# Recognition of a DUF1810 protein by a helical minibinder

The target is a DUF1810 domain-containing protein from Pseudomonadota. Its site is built from helices and neighbouring loops, and it mixes aromatic side chains with small polar and charged ones.

Target sequence: MTDSLNRFVEAQDASYEMALREIQNGRKQSHWMWYIFPQLRGLGHSSTSVYFGIRDRAEAQDYLNHPVLGPRLQQITKAVLDSGQSVLSLFGSIDALKFSSCMTLFAAITDENSVFAEALSRITATDQKTLKMLHLTD

Starting binder, 81 residues: PSEEQNKEAVEVNKMTLDALKEEKKEGVKFSSDYIRFMMSIFEGVRKKYPDNEELKKILDEIFAIYAEFLKEAEAAEAAAQ

A model of the two together, with the target as the first chain:
């Protein structure tokens, strides 16, 4: 496992448990969306989106294979599915789009049985910008 | 940290600095809580890579820009109260 993903581990060290708790309580209240549900680089142009942007398909695969980050992403996505809340209610409109982008990215590198594919079928929509950009980095 | 980790840290933080410079030029507004959170993230990066002089220079610039954003945010928030 490479240490190239340390920016996510560092951000999550103090915040992952809080993020999970907020989802379980039904509403995001803190600043964690960019590094808990990362997006493909290039979708957002803010400095925060640049810092936490997933570079390409290979980095997304490394993220999911990471012994800490992969299981966390699966766990917290399952918590969203189990919350009983709409993505809009849980995240608000802007962060709901970030969630859609994250699920689209990770579903694209997994199979139809993944928690990410389940999220796209049940609670959010495919982000066509993410798919288009992912094909361009192929 | 490995050579690869040092190189990646420089690349990512340089890209971030360039985006911050554009946000400053454009007059983007951030809350003080958001700014403090991001500053804490970059403080962690500084601690992780204490011997990377190129990264240190980049982080010094990042902190300088965030300090200006923080001053503006605190002033705006005080006026709104």
């Amino acid at each position: 496992m490479t240490d190239s993903l340390n920016r996510f581990v560092e951000a999550q060290d103090a915040s992952y448990e809080m993020a999970l708790r907020e989802i379980q309580n039904g509403r995001k209240q803190s600043h964690w969306m960019w590094y808990i549900f990362p997006q493909l680089r290039g979708l957002g142009h803010s400095s925060t989106s640049v810092y936490f942007g997933i570079r390409d398909r290979a980095e997304a695969q490394d993220y999911l294979n990471h012994p800490v980050l992969g299981p966390r992403l699966q766990q917290i996505t399952k918590a969203v599915l189990d919350s009983g809340q709409s993505v809009l209610s849980l995240f608000g409109s802007i962060d709901a789009l970030k969630f859609s982008s994250c699920m689209t990215l990770f579903a694209a590198i997994t199979d139809e049985n993944s928690v990410f594919a389940e999220a796209l079928s049940r609670i959010t929509a495919t982000d066509q910008k993410t798919l288009k950009m992912l094909h361009l980095t192929d | 940290p490995s050579e690869e980790q040092n190189k990646e840290a420089v690349e990512v933080n340089k890209m971030t600095l360039d985006a911050l410079k554009e946000e400053k030029k454009e007059g983007v507004k951030f809350s003080s809580d958001y700014i403090r959170f991001m500053m804490s993230i970059f403080e962690g990066v500084r601690k992780k890579y204490p011997d990377n002089e190129e990264l240190k220079k980049i982080l010094d610039e990042i902190f300088a820009i965030y300090a200006e954003f923080l001053k503006e945010a605190e002033a705006a928030e005080a006026a709104a109260q």

Every structure and outcome here comes from prediction, and none has been measured.

The binder presents two helices to the site. Helix 1 runs from the target's D3 and S4, past Y51, to S47. Helix 2 meets the target's aromatic W34, Y35, Y51 and F52. Each step makes one mutation in the running best and is compared with it.

## The charged edge near target R7 and R55

Step 1 makes K48S in helix 2, and the predicted stability of the complex stays about the same. The lysine only grazes target N6, and the serine only grazes target E10, so there seems to be little interaction to lose or gain. The starting design remains the running best.

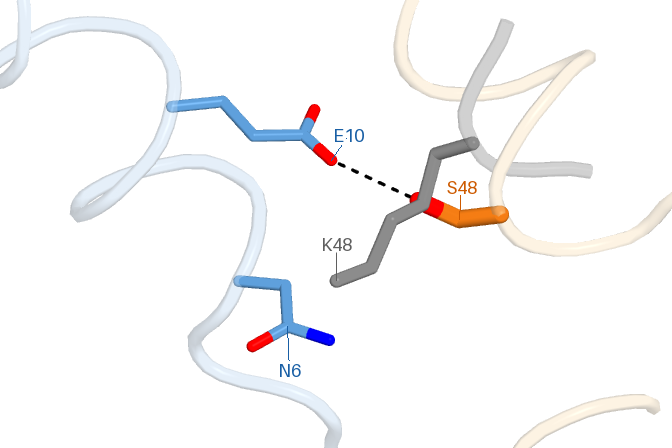
K48S beside target N6 and E10, with the old side chain in gray, the new one in orange and target residues in blue. Throughout, dashed lines are the polar contacts of just the one model drawn; the description keeps to bonds found in a majority of the models.

Step 2, E8R in helix 1, is predicted to stabilize the complex. The glutamate rests against target S4 and forms a salt bridge with R7, but it also lies near the negative E59. The arginine keeps the S4 contact, loses both charge pairings and lies against target R55, despite their shared positive charge. Relief of repulsion from E59 may help, and the flat guanidinium groups of two arginines can stack, though neither explanation is established here. E8R is carried forward.

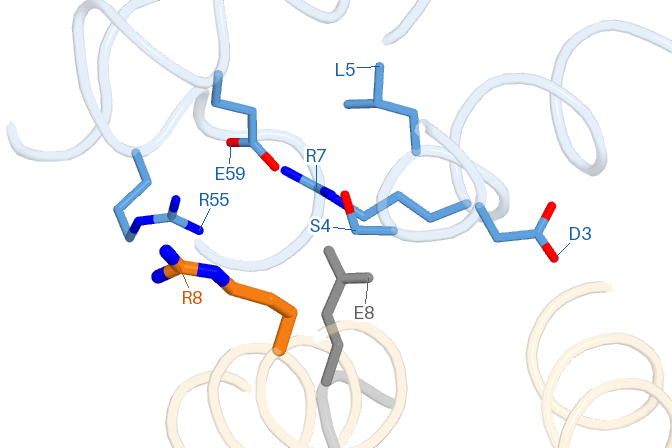
E8R with target D3, S4, L5, R7, R55 and E59.

In step 3, R8K at the same position is predicted to destabilize the complex greatly. Where the arginine lies against target S4 and R55, the lysine variant cannot be placed on the target with confidence. Positive charge alone therefore seems not to explain arginine's advantage over glutamate. Its broad, planar end group may suit R55 in a way that lysine's compact charge does not. R8 stays.

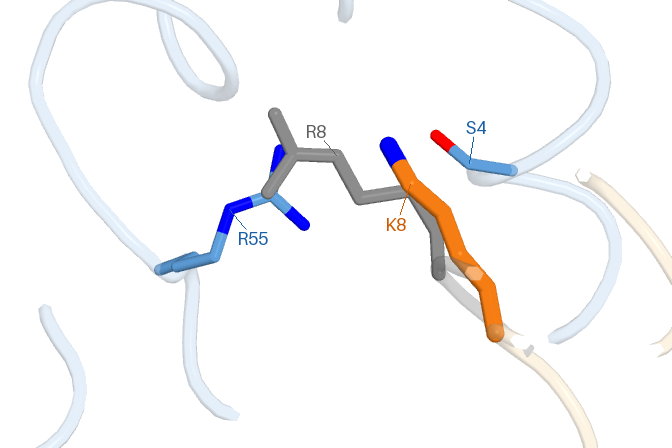
R8K with target S4 and R55.

Step 4 makes E11K, one turn along helix 1, and this is predicted to destabilize the complex severely. The glutamate has only marginal contact with target R41 and R55, yet the lysine variant has no reliable binding mode. Charges act beyond touching distance, so a plausible reading is that attraction to these arginines turns into repulsion. The running best keeps E11.

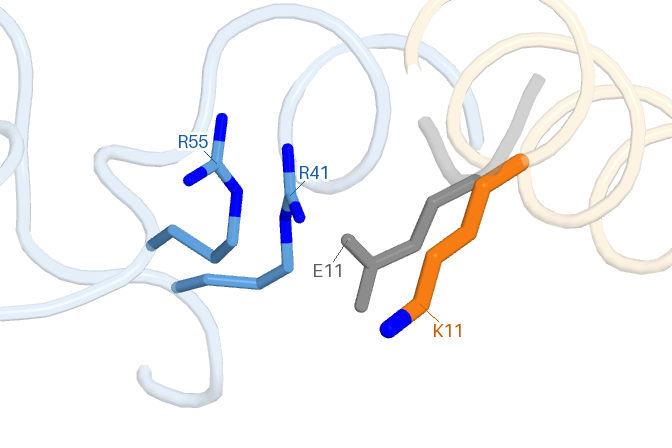
E11K with target R41 and R55.

## The patch at target W34 and T48

Y34H in helix 2, the mutation of step 5, is predicted to stabilize the complex. In the running best, the tyrosine hydrogen-bonds to target T48 but lacks the contact with W34 that it has in the starting model. Histidine preserves the hydrogen bond and fits against both target residues. The smaller ring probably sits more snugly while still offering a polar atom to the threonine. Y34H joins E8R in the running best.

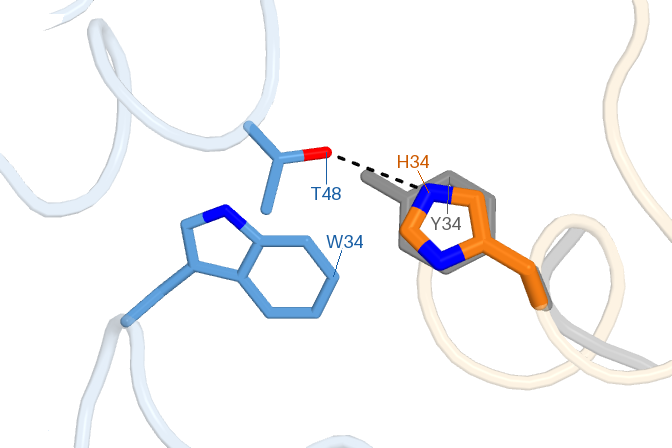
Y34H in the binder, with target W34 and T48.

## The periphery of the interface

Step 6 introduces Q5E near the start of helix 1, with no appreciable change in predicted stability. Both side chains lie against target D3, and the glutamate adds a negative charge close to that aspartate. Water may screen the repulsion at this edge of the site. The mutation is not kept.

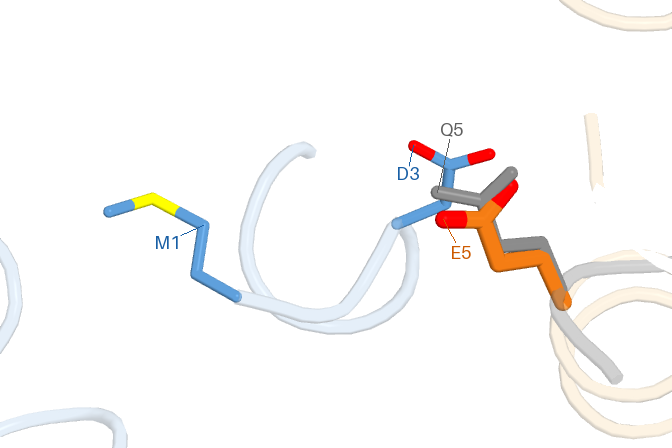
Q5E with target M1 and D3.

The neighbouring mutation E4Y, in step 7, is predicted to destabilize the complex sharply. Neither the glutamate nor the tyrosine touches the target consistently, so the contacts do not explain the result. Glutamate often favors the N-terminal turn of a helix, but an effect on the binder's own structure is only a conjecture. E4 is retained.

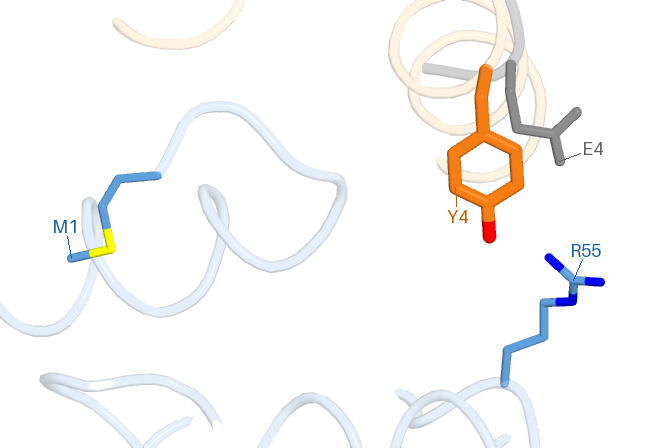
E4Y with target M1 and R55.

Step 8, D33E in helix 2, leaves predicted stability essentially unchanged. The side chain grows by one methylene and keeps its charge, and neither version makes a lasting contact with the target. Elsewhere, binder M38 gains contact with target Y51, without evident benefit. The running best keeps D33.

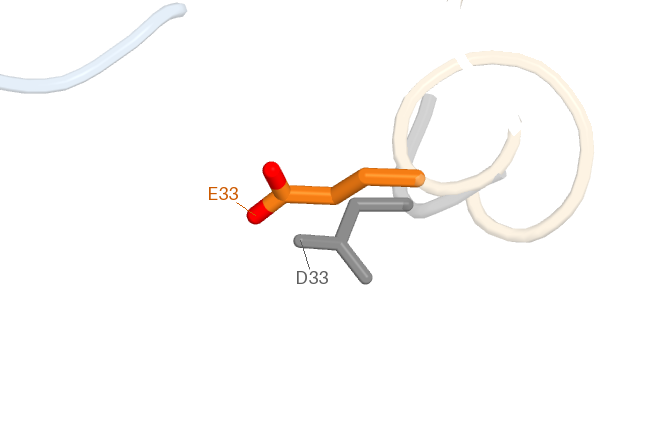
D33E, with no target residue near enough to be drawn.

## The surface around target S47 and Y51

In step 9, E23H toward the end of helix 1 is predicted to destabilize the complex greatly. The glutamate sits against target S47 and hydrogen-bonds to both its backbone and its side chain. With histidine, no dependable arrangement of the two proteins emerges. A carboxylate can accept hydrogen bonds from a backbone amide and a hydroxyl at once, a geometry that an imidazole ring probably cannot reproduce. E23 stays.

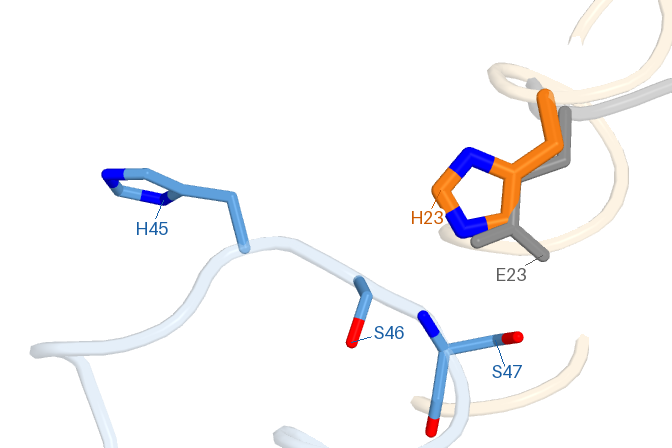
E23H with target H45, S46 and S47.

Step 10 makes F42M in helix 2 and is predicted to stabilize the complex strongly. Phenylalanine and methionine both lie against target Y51, and the differences appear among their neighbours. Binder M38 gains contact with target Y51, binder I41 with target R7, and binder V45 with target N6. Exchanging a rigid ring for a flexible hydrophobic chain seems to let helix 2 settle more closely along the target. F42M is carried forward with E8R and Y34H.

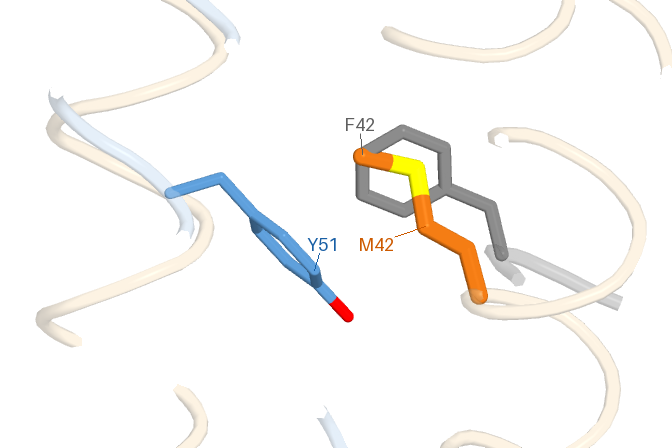
F42M with target Y51.

G44E, further along helix 2 in step 11, is predicted to destabilize the complex severely. The glycine just brushes target E10, whereas the glutamate variant has no well-defined place on the target. The mutation adds bulk and negative charge beside an acidic residue, so crowding, repulsion or both could be responsible. G44 is retained.

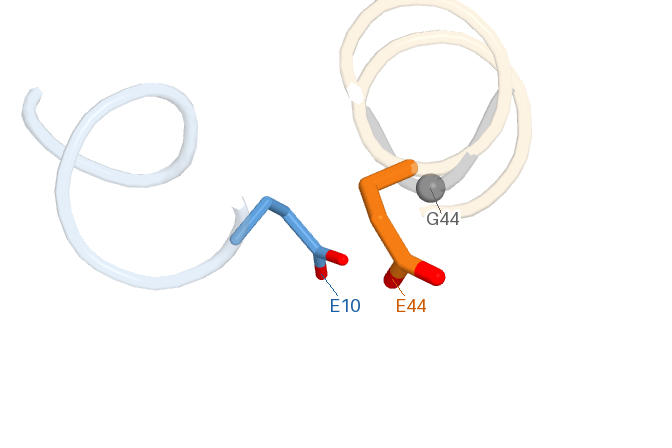
G44E with target E10, the variant superimposed on the earlier design's pose.

Step 12 tests M38S in helix 2, which is predicted to destabilize the complex by a wide margin. The methionine nestles against target T48, Y51 and F52, while the serine variant yields no trustworthy model of the complex. A short polar side chain presumably cannot cover this largely aromatic surface as a long hydrophobic one does. The running best keeps M38.

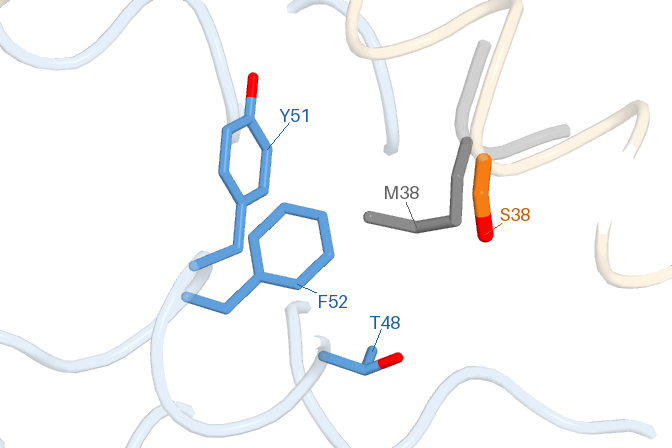
M38S with target T48, Y51 and F52, the variant superimposed on the earlier design's pose.

In step 13, L20Y in helix 1 is predicted to destabilize the complex greatly. Leucine and tyrosine both touch target S47, but helix 2 loses contacts: binder H34 with target W34, binder I41 with target R7, and binder V45 with target N6. The larger ring may shift the binder on the site, undoing some of the fit gained with F42M. A mutation can thus keep its local contact and still disturb distant ones. L20 stays.

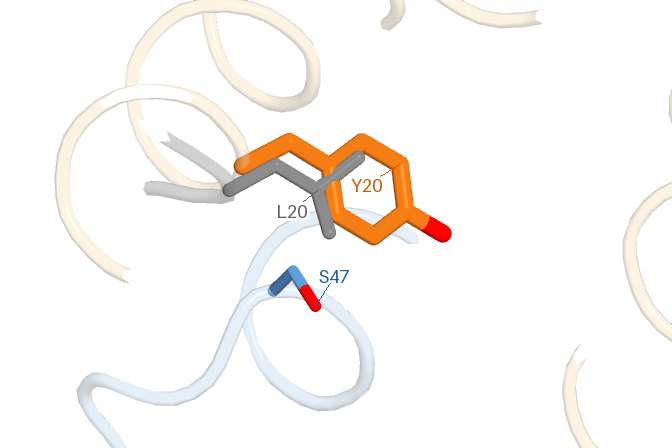
L20Y with target S47.

## The margins near target D3, V50 and N6

Step 14, P1A at the binder's N-terminus, is neutral for predicted stability. The proline makes only a glancing contact with target D3, and the alanine makes none that persists. This terminal loop position appears to contribute little, and the mutation is not adopted.

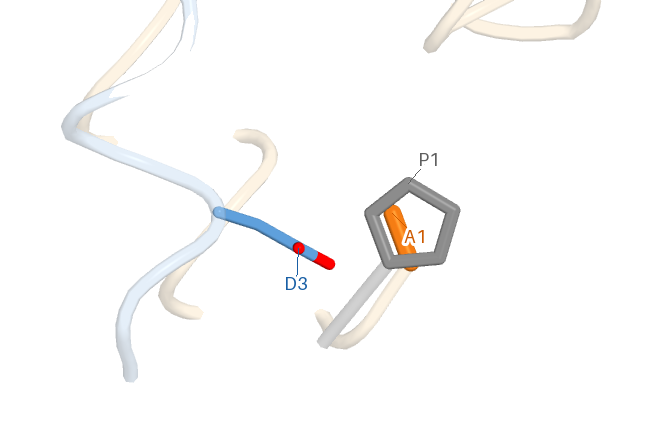
P1A with target D3.

With A19H in helix 1, step 15 is predicted neither to stabilize nor to destabilize the complex appreciably. The alanine touches target S47, and the histidine reaches V50 as well, while binder T16 gains contact with S47. The cost of taking a polar ring out of water may offset the added contact. A19 remains in the running best.

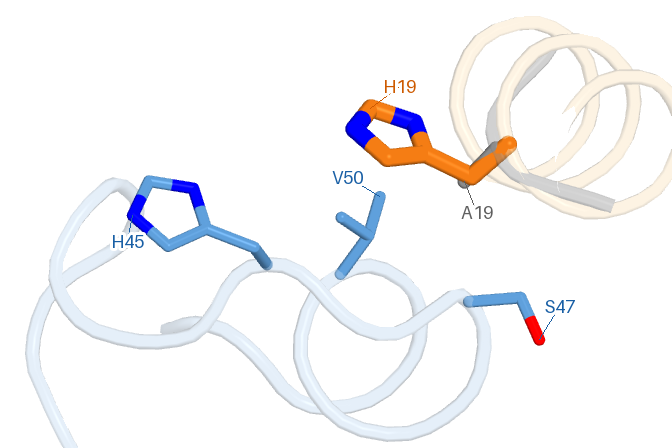
A19H with target H45, S47 and V50.

Step 16 makes V45I in helix 2, and predicted stability holds about level. Both branched side chains rest against target N6 and R7, although binder I41 loses its own contact with R7. The extra carbon seems to be accommodated without improving the fit, and V45 is kept.

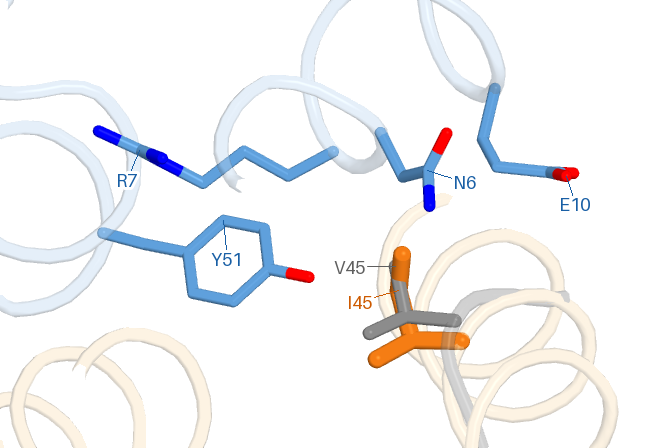
V45I with target N6, R7, E10 and Y51.

## The interface as a whole

The best design overall is that of step 10, which carries E8R, Y34H and F42M. Together these mutations are predicted to stabilize the complex greatly relative to the start, and the interface is modelled with confidence.

Final binder: PSEEQNKRAVEVNKMTLDALKEEKKEGVKFSSDHIRFMMSIMEGVRKKYPDNEELKKILDEIFAIYAEFLKEAEAAEAAAQ

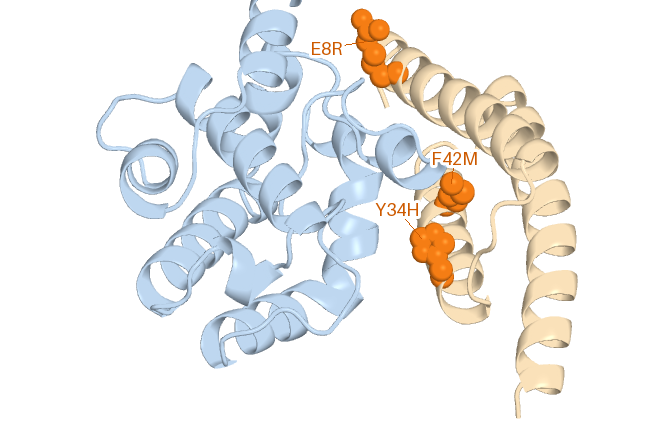
The whole final complex, with the target in pale blue, the binder in pale orange and the side chains changed by E8R, Y34H and F42M as orange spheres.

The predictions favor a hydrophobic centre around target Y51, which the binder surrounds with V12, T16, M38, I41 and M42. Long, flexible side chains suit this centre, where methionine fares far better than serine at position 38 and than phenylalanine at position 42. Nearby, binder F37 covers target A11 and Y35, though no mutation tests its importance.

Around that centre, the predictions favor particular polar groups. Histidine at binder position 34 combines a hydrogen bond to target T48 with contact to W34, and glutamate at position 23 holds the backbone and hydroxyl of target S47. Glutamate is favored over lysine at position 11, where it forms a salt bridge with target R41 in the final model. At position 8, beside target R55, arginine is preferred to both glutamate and lysine.

The substitutions tried at binder positions 1, 5, 19, 33, 45 and 48 make little predicted difference, even where they add contacts. The predictions argue against lysine at 8 or 11, a bulky ring at 20, histidine in place of the carboxylate at 23, a small polar residue at 38, and an acidic side chain at 44 beside target E10. They also disfavor tyrosine at position 4, for reasons the contacts do not reveal.